The target is acyl carrier protein, with the sequence: MDNVADRVKKVVVEQLGVNEDEVTNEASFVDDLGADSLDTVELVMALEEEFDCEIPDEEAEKIATVQQAIDYVSAHIPAKDA

The starting antibody Fv, with its heavy chain (HC) and light chain (LC) each numbered sequentially, is: VH: QVQLQETGGGLVQPGASMKLSCKASGFDFSYYAMYWVRQRPGQGLEWVAWISASGGSTDYNDKVKGRATITRDTSSNTAYLQMSSLTSEDTAVYYCARGHRGLRYWGQGTTVTVSS VL: DIVLTQTPLTLPVSPGQRATISCRASQSLSRLGLNALQWYQQKPGQPPKLLVYWASRLESGVPARFSGSGSGTDFTLTIHPVEPEDFATYFCQQRLTRRRTFGGGTKLEIK

Predicted complex (target, then binder):
């Protein structure tokens, strides 16, 4: 079973078209992974789809790194799924 | 080059079940969500089902919920759509598709005909 | 589910003219300043082909005579000038939810 971090990283690879080796927990979507504004919207929406969660716009604006995405998702899904 | 190929269509009787396959090649299958979309004769496009890249999440059109199951097998690079209790309203061409910024890649479709 | 209503159902035009196809959504498709609407072209016996994503972004290889516009609930696909190969059926699709609903289609016909 994939854990939350592995699932987030798959979403990032899919949405940004980067190599999985580049997707470290500390990686910045914009600065390290080359995301533009469309990529960041697609990424947020893909995370909502993968985890069946809602990411309000004000929270979406705070998610700039892989770790921040993992942290948000982990805090907003049932603990059994984490 | 990305390719998707559906199989498993054919003539089926009302009340029967079917299982459609979508064989993928030319990309790393394990990193992409997969979609099934159908089109009834002479009609528009209708989304049927979605499965996440990990296979951990699925969703279905209300018209098929409860009688449809979408699955994936990364070892064979294949997605599946299984449906039971088929009616004439399920007669359609069934496409699989892969997304990212829209449904960019589609198979050629497989035709399912449900007739008495 | 989000309902998409396309008008007209059939659009007769002559080659060289402008074709304008409308798509109206039952709720706003805006997310983070962008609009989650795609346009597809479909010719008989073929799968759909993506033309426009996120309302106005042209897919690679799609001629510049295609353009998408609109926001919120009201969206437009414009073809100018219409070429003989453009006679086909056009569908809008929302991407706001995983349940990827489509409009009913607009058939572009030679006048």
């Amino acid at each position: 079973m994939d854990n939350v971090a592995d699932r987030v990283k798959k979403v990032v690879v899919e949405q940004l078209g980067v190599n999985e080796d580049e997707v470290t927990n500390e990686a910045s979507f914009v600065d390290d992974l080359g995301a533009d504004s469309l990529d960041t919207v697609e990424l947020v929406m893909a995370l909502e789809e993968e985890f069946d969660c809602e990411i309000p716009d004000e929270e979406a604006e705070k998610i700039a790194t892989v770790q921040q995405a993992i942290d948000y998702v982990s805090a907003h899904i049932p603990a059994k799924d984490a | 080059q990305v390719q998707l190929q559906e199989t498993g269509g054919g003539l089926v009787q009302p009340g029967a079940s079917m299982k459609l396959s979508c064989k993928a090649s030319g990309f790393d299958f394990s990193y992409y969500a997969m979609y099934w979309v159908r089109q009834r004769p002479g009609q528009g496009l209708e989304w049927v089902a979605w499965i996440s890249a990990s296979g951990g999440s699925t969703d279905y059109n209300d018209k098929v919920k409860g009688r449809a199951t979408i699955t994936r097998d990364t070892s064979s690079n294949t997605a599946y759509l299984q449906m039971s209790s088929l009616t004439s309203e399920d007669t359609a061409v069934y496409y699989c598709a892969r997304g990212h910024r829209g449904l960019r890649y589609w198979g050629q479709g497989t035709t399912v005909t449900v007739s008495s | 589910d989000i309902v998409l209503t396309q008008t007209p159902l059939t659009l007769p035009v002559s080659p060289g003219q402008r074709a304008t196809i409308s798509c109206r959504a039952s709720q706003s498709l805006s997310r983070l300043g962008l609009n989650a609407l795609q346009w597809y072209q479909q010719k008989p016996g073929q799968p759909p082909k993506l033309l426009v994503y996120w309302a106005s972004r042209l897919e690679s290889g799609v001629p510049a005579r295609f353009s998408g516009s609109g926001s919120g609930t009201d969206f437009t696909l414009t073809i100018h000038p219409v070429e003989p190969e453009d006679f086909a059926t056009y569908f809008c699709q929302q991407r706001l939810t995983r349940r990827r609903t489509f409009g009913g289609g607009t058939k572009l016909e030679i006048k």

All structures and outcomes described here are model predictions, and none comes from an experiment.

What happens when HC Ala33Ile puts a larger side chain in CDR-H1? The substitution is predicted to be harmless but no improvement. Alanine hydrogen bonds to target Glu14 through its backbone, whereas isoleucine loses that bond and rests against target Glu49. Trading a polar contact for a packing contact seems to come out even, and the starting design remains the current lead.

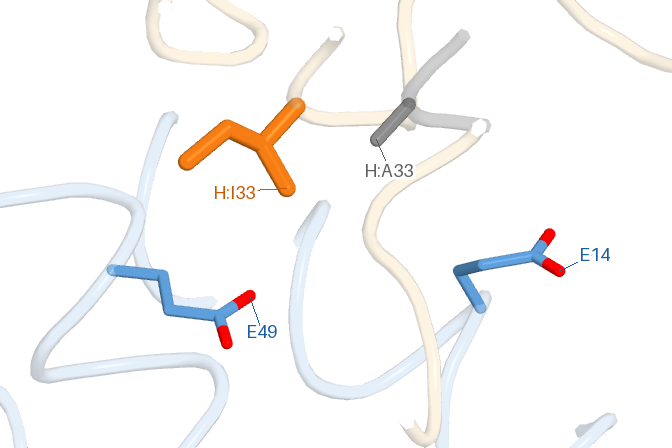
HC Ala33Ile is shown near target Glu14 and Glu49, with the old side chain gray, the new one orange and the target's residues blue. Each close-up shows one of several predicted models, with close polar atoms joined by dashes; only those that persist from model to model count as bonds in the text.

How does the design respond to HC Ser52Asn, in CDR-H2? This step is predicted to be helpful, and it becomes the current lead. Serine hydrogen bonds to the side chain of target Glu50, while asparagine bonds to that residue's backbone and also lies against it. Elsewhere, HC Trp50 gains a hydrogen bond to target Glu49, and HC His100 meets target Glu14. The longer amide probably fits this helix end more closely while keeping the ability to donate a hydrogen bond.

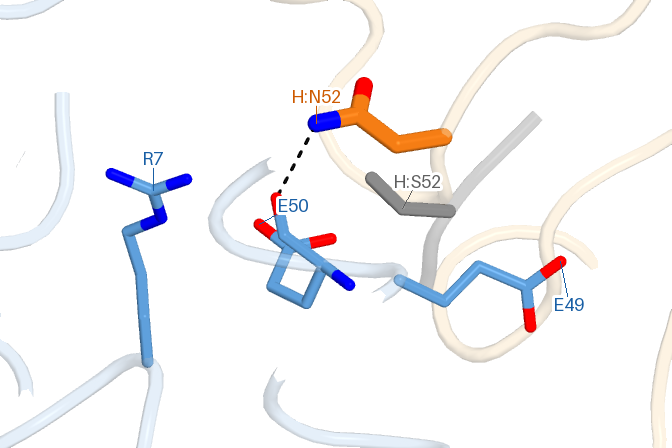
HC Ser52Asn is shown with target Arg7, Glu49 and Glu50.

What comes of reversing a charge in CDR-H3 with HC Arg101Glu? The predicted effect is neutral, so the current lead stands. Arginine forms a salt bridge with target Asp39, hydrogen bonds to the backbone of target Gln15 and touches target Glu42. Glutamate makes no lasting contact, and LC Arg100 also loses its salt bridge to target Glu49. On such an acidic target we might expect a penalty, and the contacts do not explain its absence.

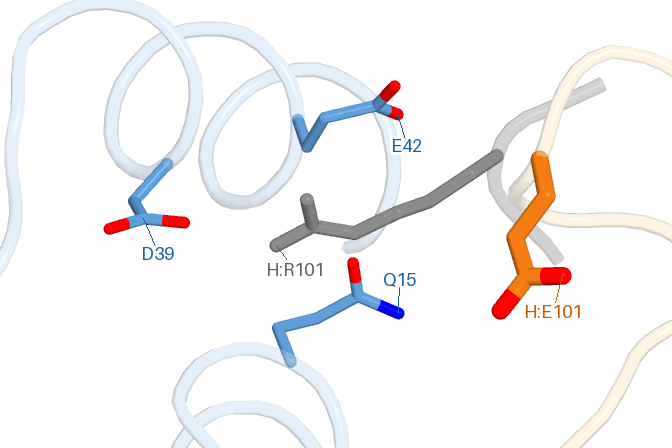
HC Arg101Glu is shown with target Gln15, Asp39 and Glu42.

What if HC Ser54Gly removes a side chain from CDR-H2? This is predicted to be harmless, though it does not displace the current lead. Serine hydrogen bonds to target Glu50 through both its hydroxyl and its backbone, and glycine keeps the backbone bond. The main chain may therefore supply most of what this position contributes.

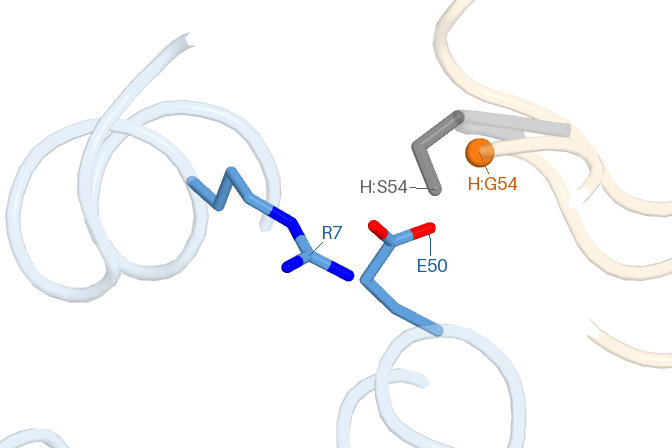
HC Ser54Gly is shown with target Arg7 and Glu50.

How do HC Tyr31Leu in CDR-H1, HC Ala53Gly in CDR-H2 and HC Arg101Glu in CDR-H3 fare together? The combination is predicted to be helpful, and all three enter the current lead. Leucine keeps tyrosine's packing against target Lys10 and Glu14 but no longer reaches target Val13. Glycine preserves alanine's backbone hydrogen bond to target Glu50. Glutamate again gives up arginine's contacts and only grazes target Glu42.

Around them, HC Ser57 gains a hydrogen bond to target Asp52, and HC His100 leaves target Glu14 for target Ala46 and Glu49. HC Ser30 lets go of target Lys10, and LC Arg100 loses its salt bridge. The loops may be settling into a better arrangement, but no single substitution can take the credit, and Arg101Glu alone was neutral.

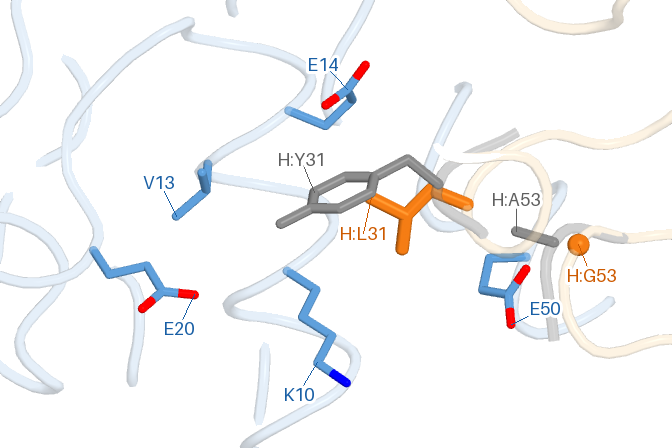
HC Tyr31Leu and HC Ala53Gly are shown with target Lys10, Val13, Glu14, Glu20 and Glu50.

What does LC Arg31Lys, an exchange of basic residues in CDR-L1, do? It is predicted to be harmless, with no gain over the current lead. Lysine retains arginine's salt bridges to target Glu48 and Asp57 and its hydrogen bond to the backbone of target Ile55, and it adds packing against target Met45. Either long, positive side chain appears to suit this acidic patch.

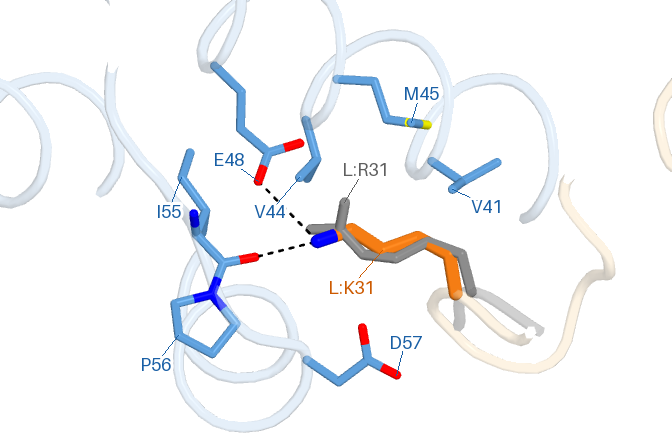
LC Arg31Lys is shown with nearby target residues, including Met45, Glu48, Ile55 and Asp57.

What about LC Leu32Lys, at the next position in CDR-L1? The prediction is that this is very harmful, and the current lead keeps leucine. Leucine nestles against target Val41, Asp57, Ala60 and Glu61, with its backbone hydrogen bonded to Asp57. Lysine holds on to Val41 and Asp57 but loses Ala60 and Glu61, and it forms no salt bridge despite the acids nearby. The likely lesson is that this spot needs a branched, nonpolar group, and that a charge here pays for shedding water without finding a partner.

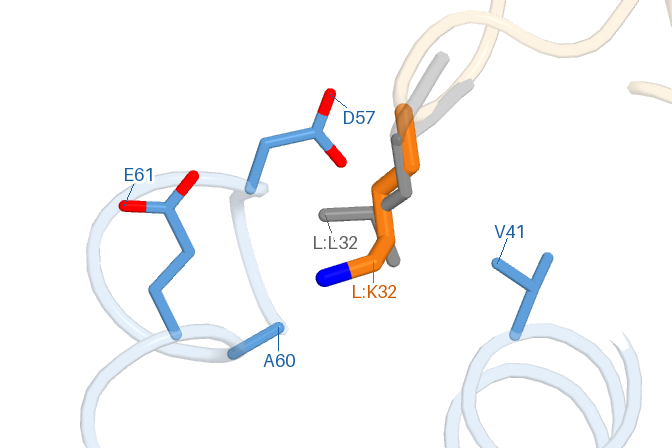
LC Leu32Lys is shown with target Val41, Asp57, Ala60 and Glu61.

How does CDR-L3 take LC Arg98Lys? The step comes out neutral in the prediction and is not carried forward. Lysine keeps arginine's salt bridge to target Asp52 and adds packing against target Glu49 and Asp52. LC Arg100 regains its salt bridge to target Glu49, while HC Trp50 loses its hydrogen bond there. With the positive charge preserved, the exact shape of the side chain seems to matter little.

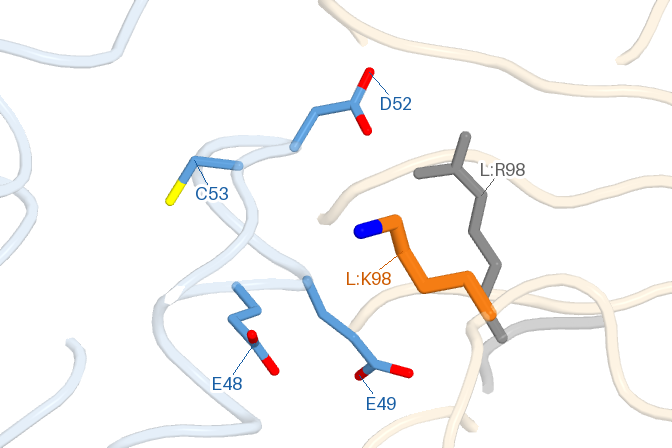
LC Arg98Lys is shown with target Glu48, Glu49, Asp52 and Cys53.

What follows from the framework substitution LC Tyr53Asn? It is predicted to be harmless, and the current lead is unchanged. Tyrosine only brushes target Leu38, and asparagine makes a similarly faint contact with target Glu42. A residue at the fringe of the interface probably has little to lose when its ring is removed.

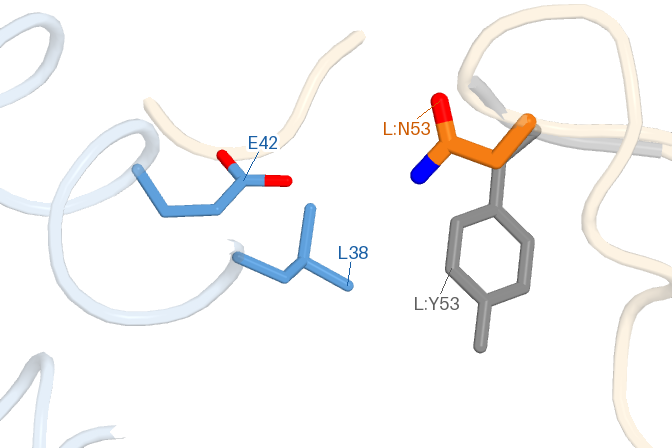
LC Tyr53Asn is shown with target Leu38 and Glu42.

What happens when HC His100Ile makes a CDR-H3 residue nonpolar? No real change is predicted, so histidine stays. Histidine lies against target Ala46 and Glu49 and hydrogen bonds to Glu49 through both side chain and backbone. Isoleucine keeps the Ala46 packing and the backbone bond, while the other Glu49 contacts disappear, as does a hydrogen bond to Glu49 from HC Tyr35. Filling the space and holding the backbone in place may be enough here.

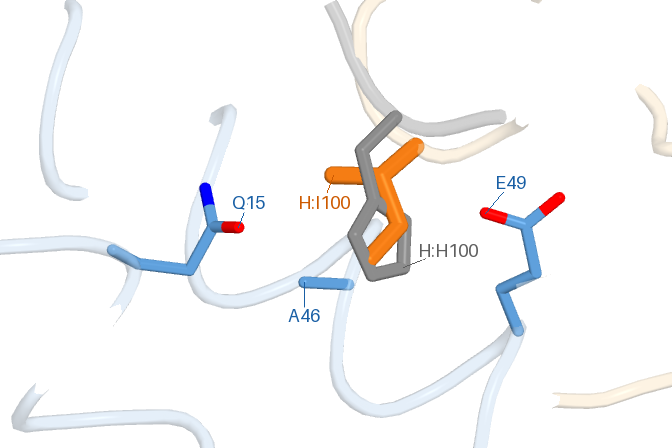
HC His100Ile is shown with target Gln15, Ala46 and Glu49.

What if LC Arg31Ser makes that CDR-L1 position small and uncharged? This substitution is predicted to be harmless, and the current lead retains arginine. The salt bridges to target Glu48 and Asp57 vanish along with the bond to the backbone of target Ile55, leaving a hydrogen bond from serine to Asp57. Since arginine, lysine and serine all fare alike, the charge appears optional, perhaps because water competes well for these acids.

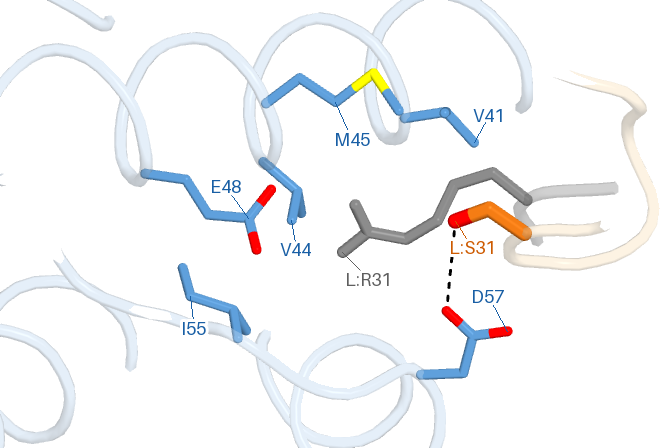
LC Arg31Ser is shown with nearby target residues, including Glu48, Ile55 and Asp57.

How does LC Arg100Gln, in CDR-L3, affect the design? Its predicted effect is neutral, and it is not kept. In the current lead this arginine hardly reaches target Glu49, and glutamine has no consistent contact at all. The arginine's salt bridge has come and gone in earlier steps without tracking the outcome, which suggests that it contributes little.

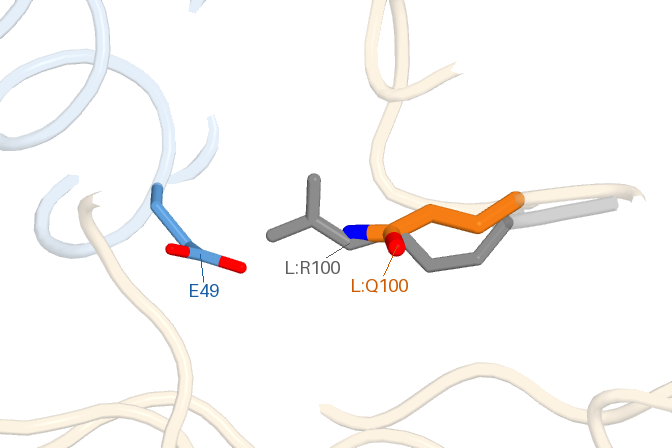
LC Arg100Gln is shown with target Glu49.

What does HC Thr58Gln bring to CDR-H2? It is predicted to be helpful and joins the current lead. Neither threonine nor glutamine makes a stable contact with the target, so the visible changes lie elsewhere. HC Trp50 shifts from target Glu49 to target Asp52, HC Tyr35 gains packing on Glu49, and HC His100 trades its packing on Glu49 for target Gln15. An indirect effect on how the loops sit is plausible, but the contacts do not establish the cause.

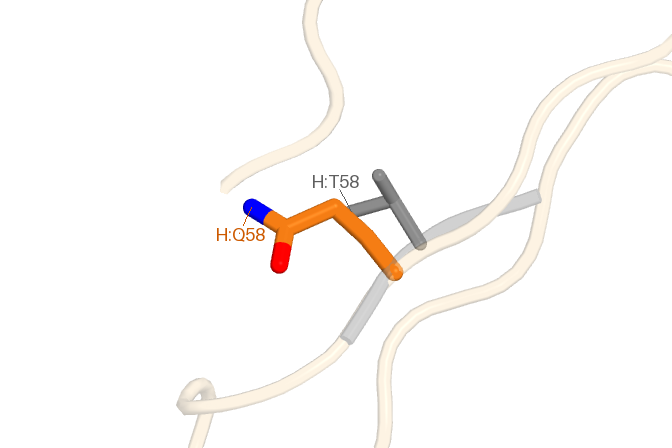
HC Thr58Gln is shown, with no target residue close enough to be drawn.

What results from combining HC Ser57Asn and HC Gln58Thr in CDR-H2 with HC Gly102Ala in CDR-H3? Together they are predicted to be very harmful, and none is adopted. Asparagine keeps serine's packing on target Asp52 and adds a hydrogen bond to target Asp81, near the end of the chain. Positions 58 and 102 stay clear of the target before and after. The packing gained in the previous step by HC Tyr35, Trp50 and His100 is lost. Restoring threonine may account for part of the decline, and a methyl group in place of glycine could strain CDR-H3, but this step cannot separate the causes.

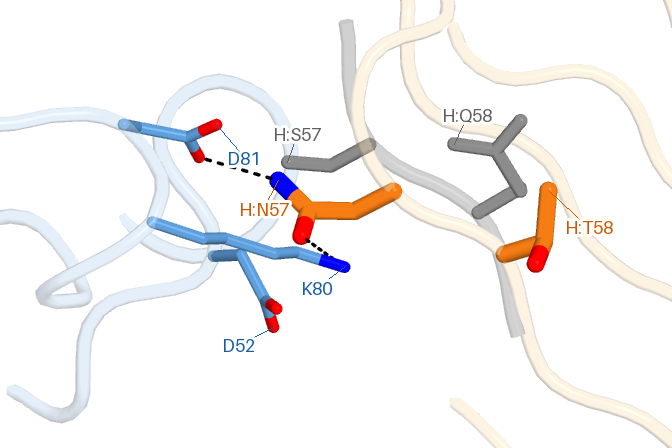
HC Ser57Asn and HC Gln58Thr are shown with target Asp52, Lys80 and Asp81.

What happens with HC Ser54Arg in CDR-H2? This one is predicted to be harmful, so serine remains. In the current lead, serine hydrogen bonds to target Arg7 and Glu50, and its backbone also bonds to Glu50. Arginine replaces those bonds with a salt bridge to Glu50 and packs against target Arg7 and Phe51, which brings its positive charge close to that of Arg7. LC Arg95 also loses touch with target Met45, and HC His100 its packing on target Gln15. Because glycine was tolerated here, repulsion, bulk and the lost backbone bond are likelier causes than the missing hydroxyl.

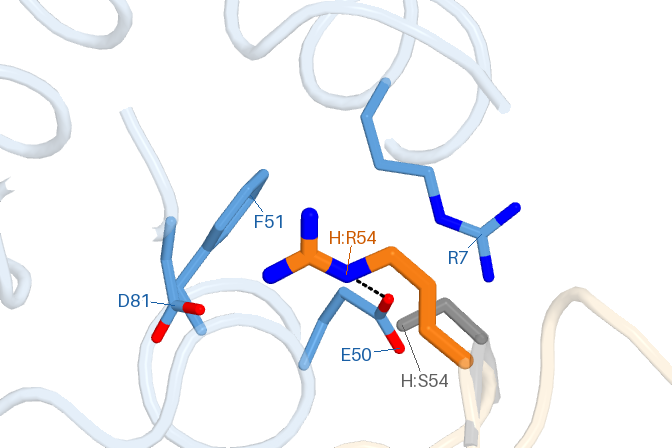
HC Ser54Arg is shown with target Arg7, Glu50, Phe51 and Asp81.

The best design overall carries HC Tyr31Leu, Ser52Asn, Ala53Gly, Thr58Gln and Arg101Glu, with the LC unchanged. It is predicted to be far better than the start, and its interface is modelled with confidence. Its sequence is: VH: QVQLQETGGGLVQPGASMKLSCKASGFDFSLYAMYWVRQRPGQGLEWVAWINGSGGSQDYNDKVKGRATITRDTSSNTAYLQMSSLTSEDTAVYYCARGHEGLRYWGQGTTVTVSS VL: DIVLTQTPLTLPVSPGQRATISCRASQSLSRLGLNALQWYQQKPGQPPKLLVYWASRLESGVPARFSGSGSGTDFTLTIHPVEPEDFATYFCQQRLTRRRTFGGGTKLEIK

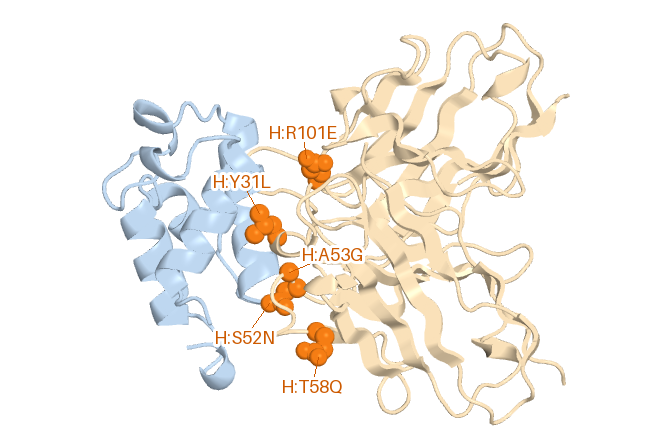
The whole final complex is shown with the target pale blue, the binder pale orange and the side chains that differ from the start as orange spheres.

The predictions favor a binder that covers the target's nonpolar patch with nonpolar side chains. LC Leu32 against target Val41 and Ala60 is the clearest case. Beside it, LC Trp54 spans target Leu38, Val41, Glu42 and Met45, and LC Leu34 adds to the cover on Val41, although neither was varied. Around target Glu50, the predictions favor compact residues that offer hydrogen bonds: asparagine at HC 52, the backbone of HC 53, and serine or glycine at HC 54. Glutamine is preferred to threonine at HC 58, even without direct contact.

Basic residues at LC 31, 95, 98 and 100 pair with the target's acids, but the charge appears dispensable at LC 31, LC 100 and HC 101. The predictions argue against lysine at LC 32, a bulky positive residue beside target Arg7, and the combination of HC Asn57, Thr58 and Ala102. Acidic as this target is, they favor close fit and well-placed hydrogen bonds over added positive charge.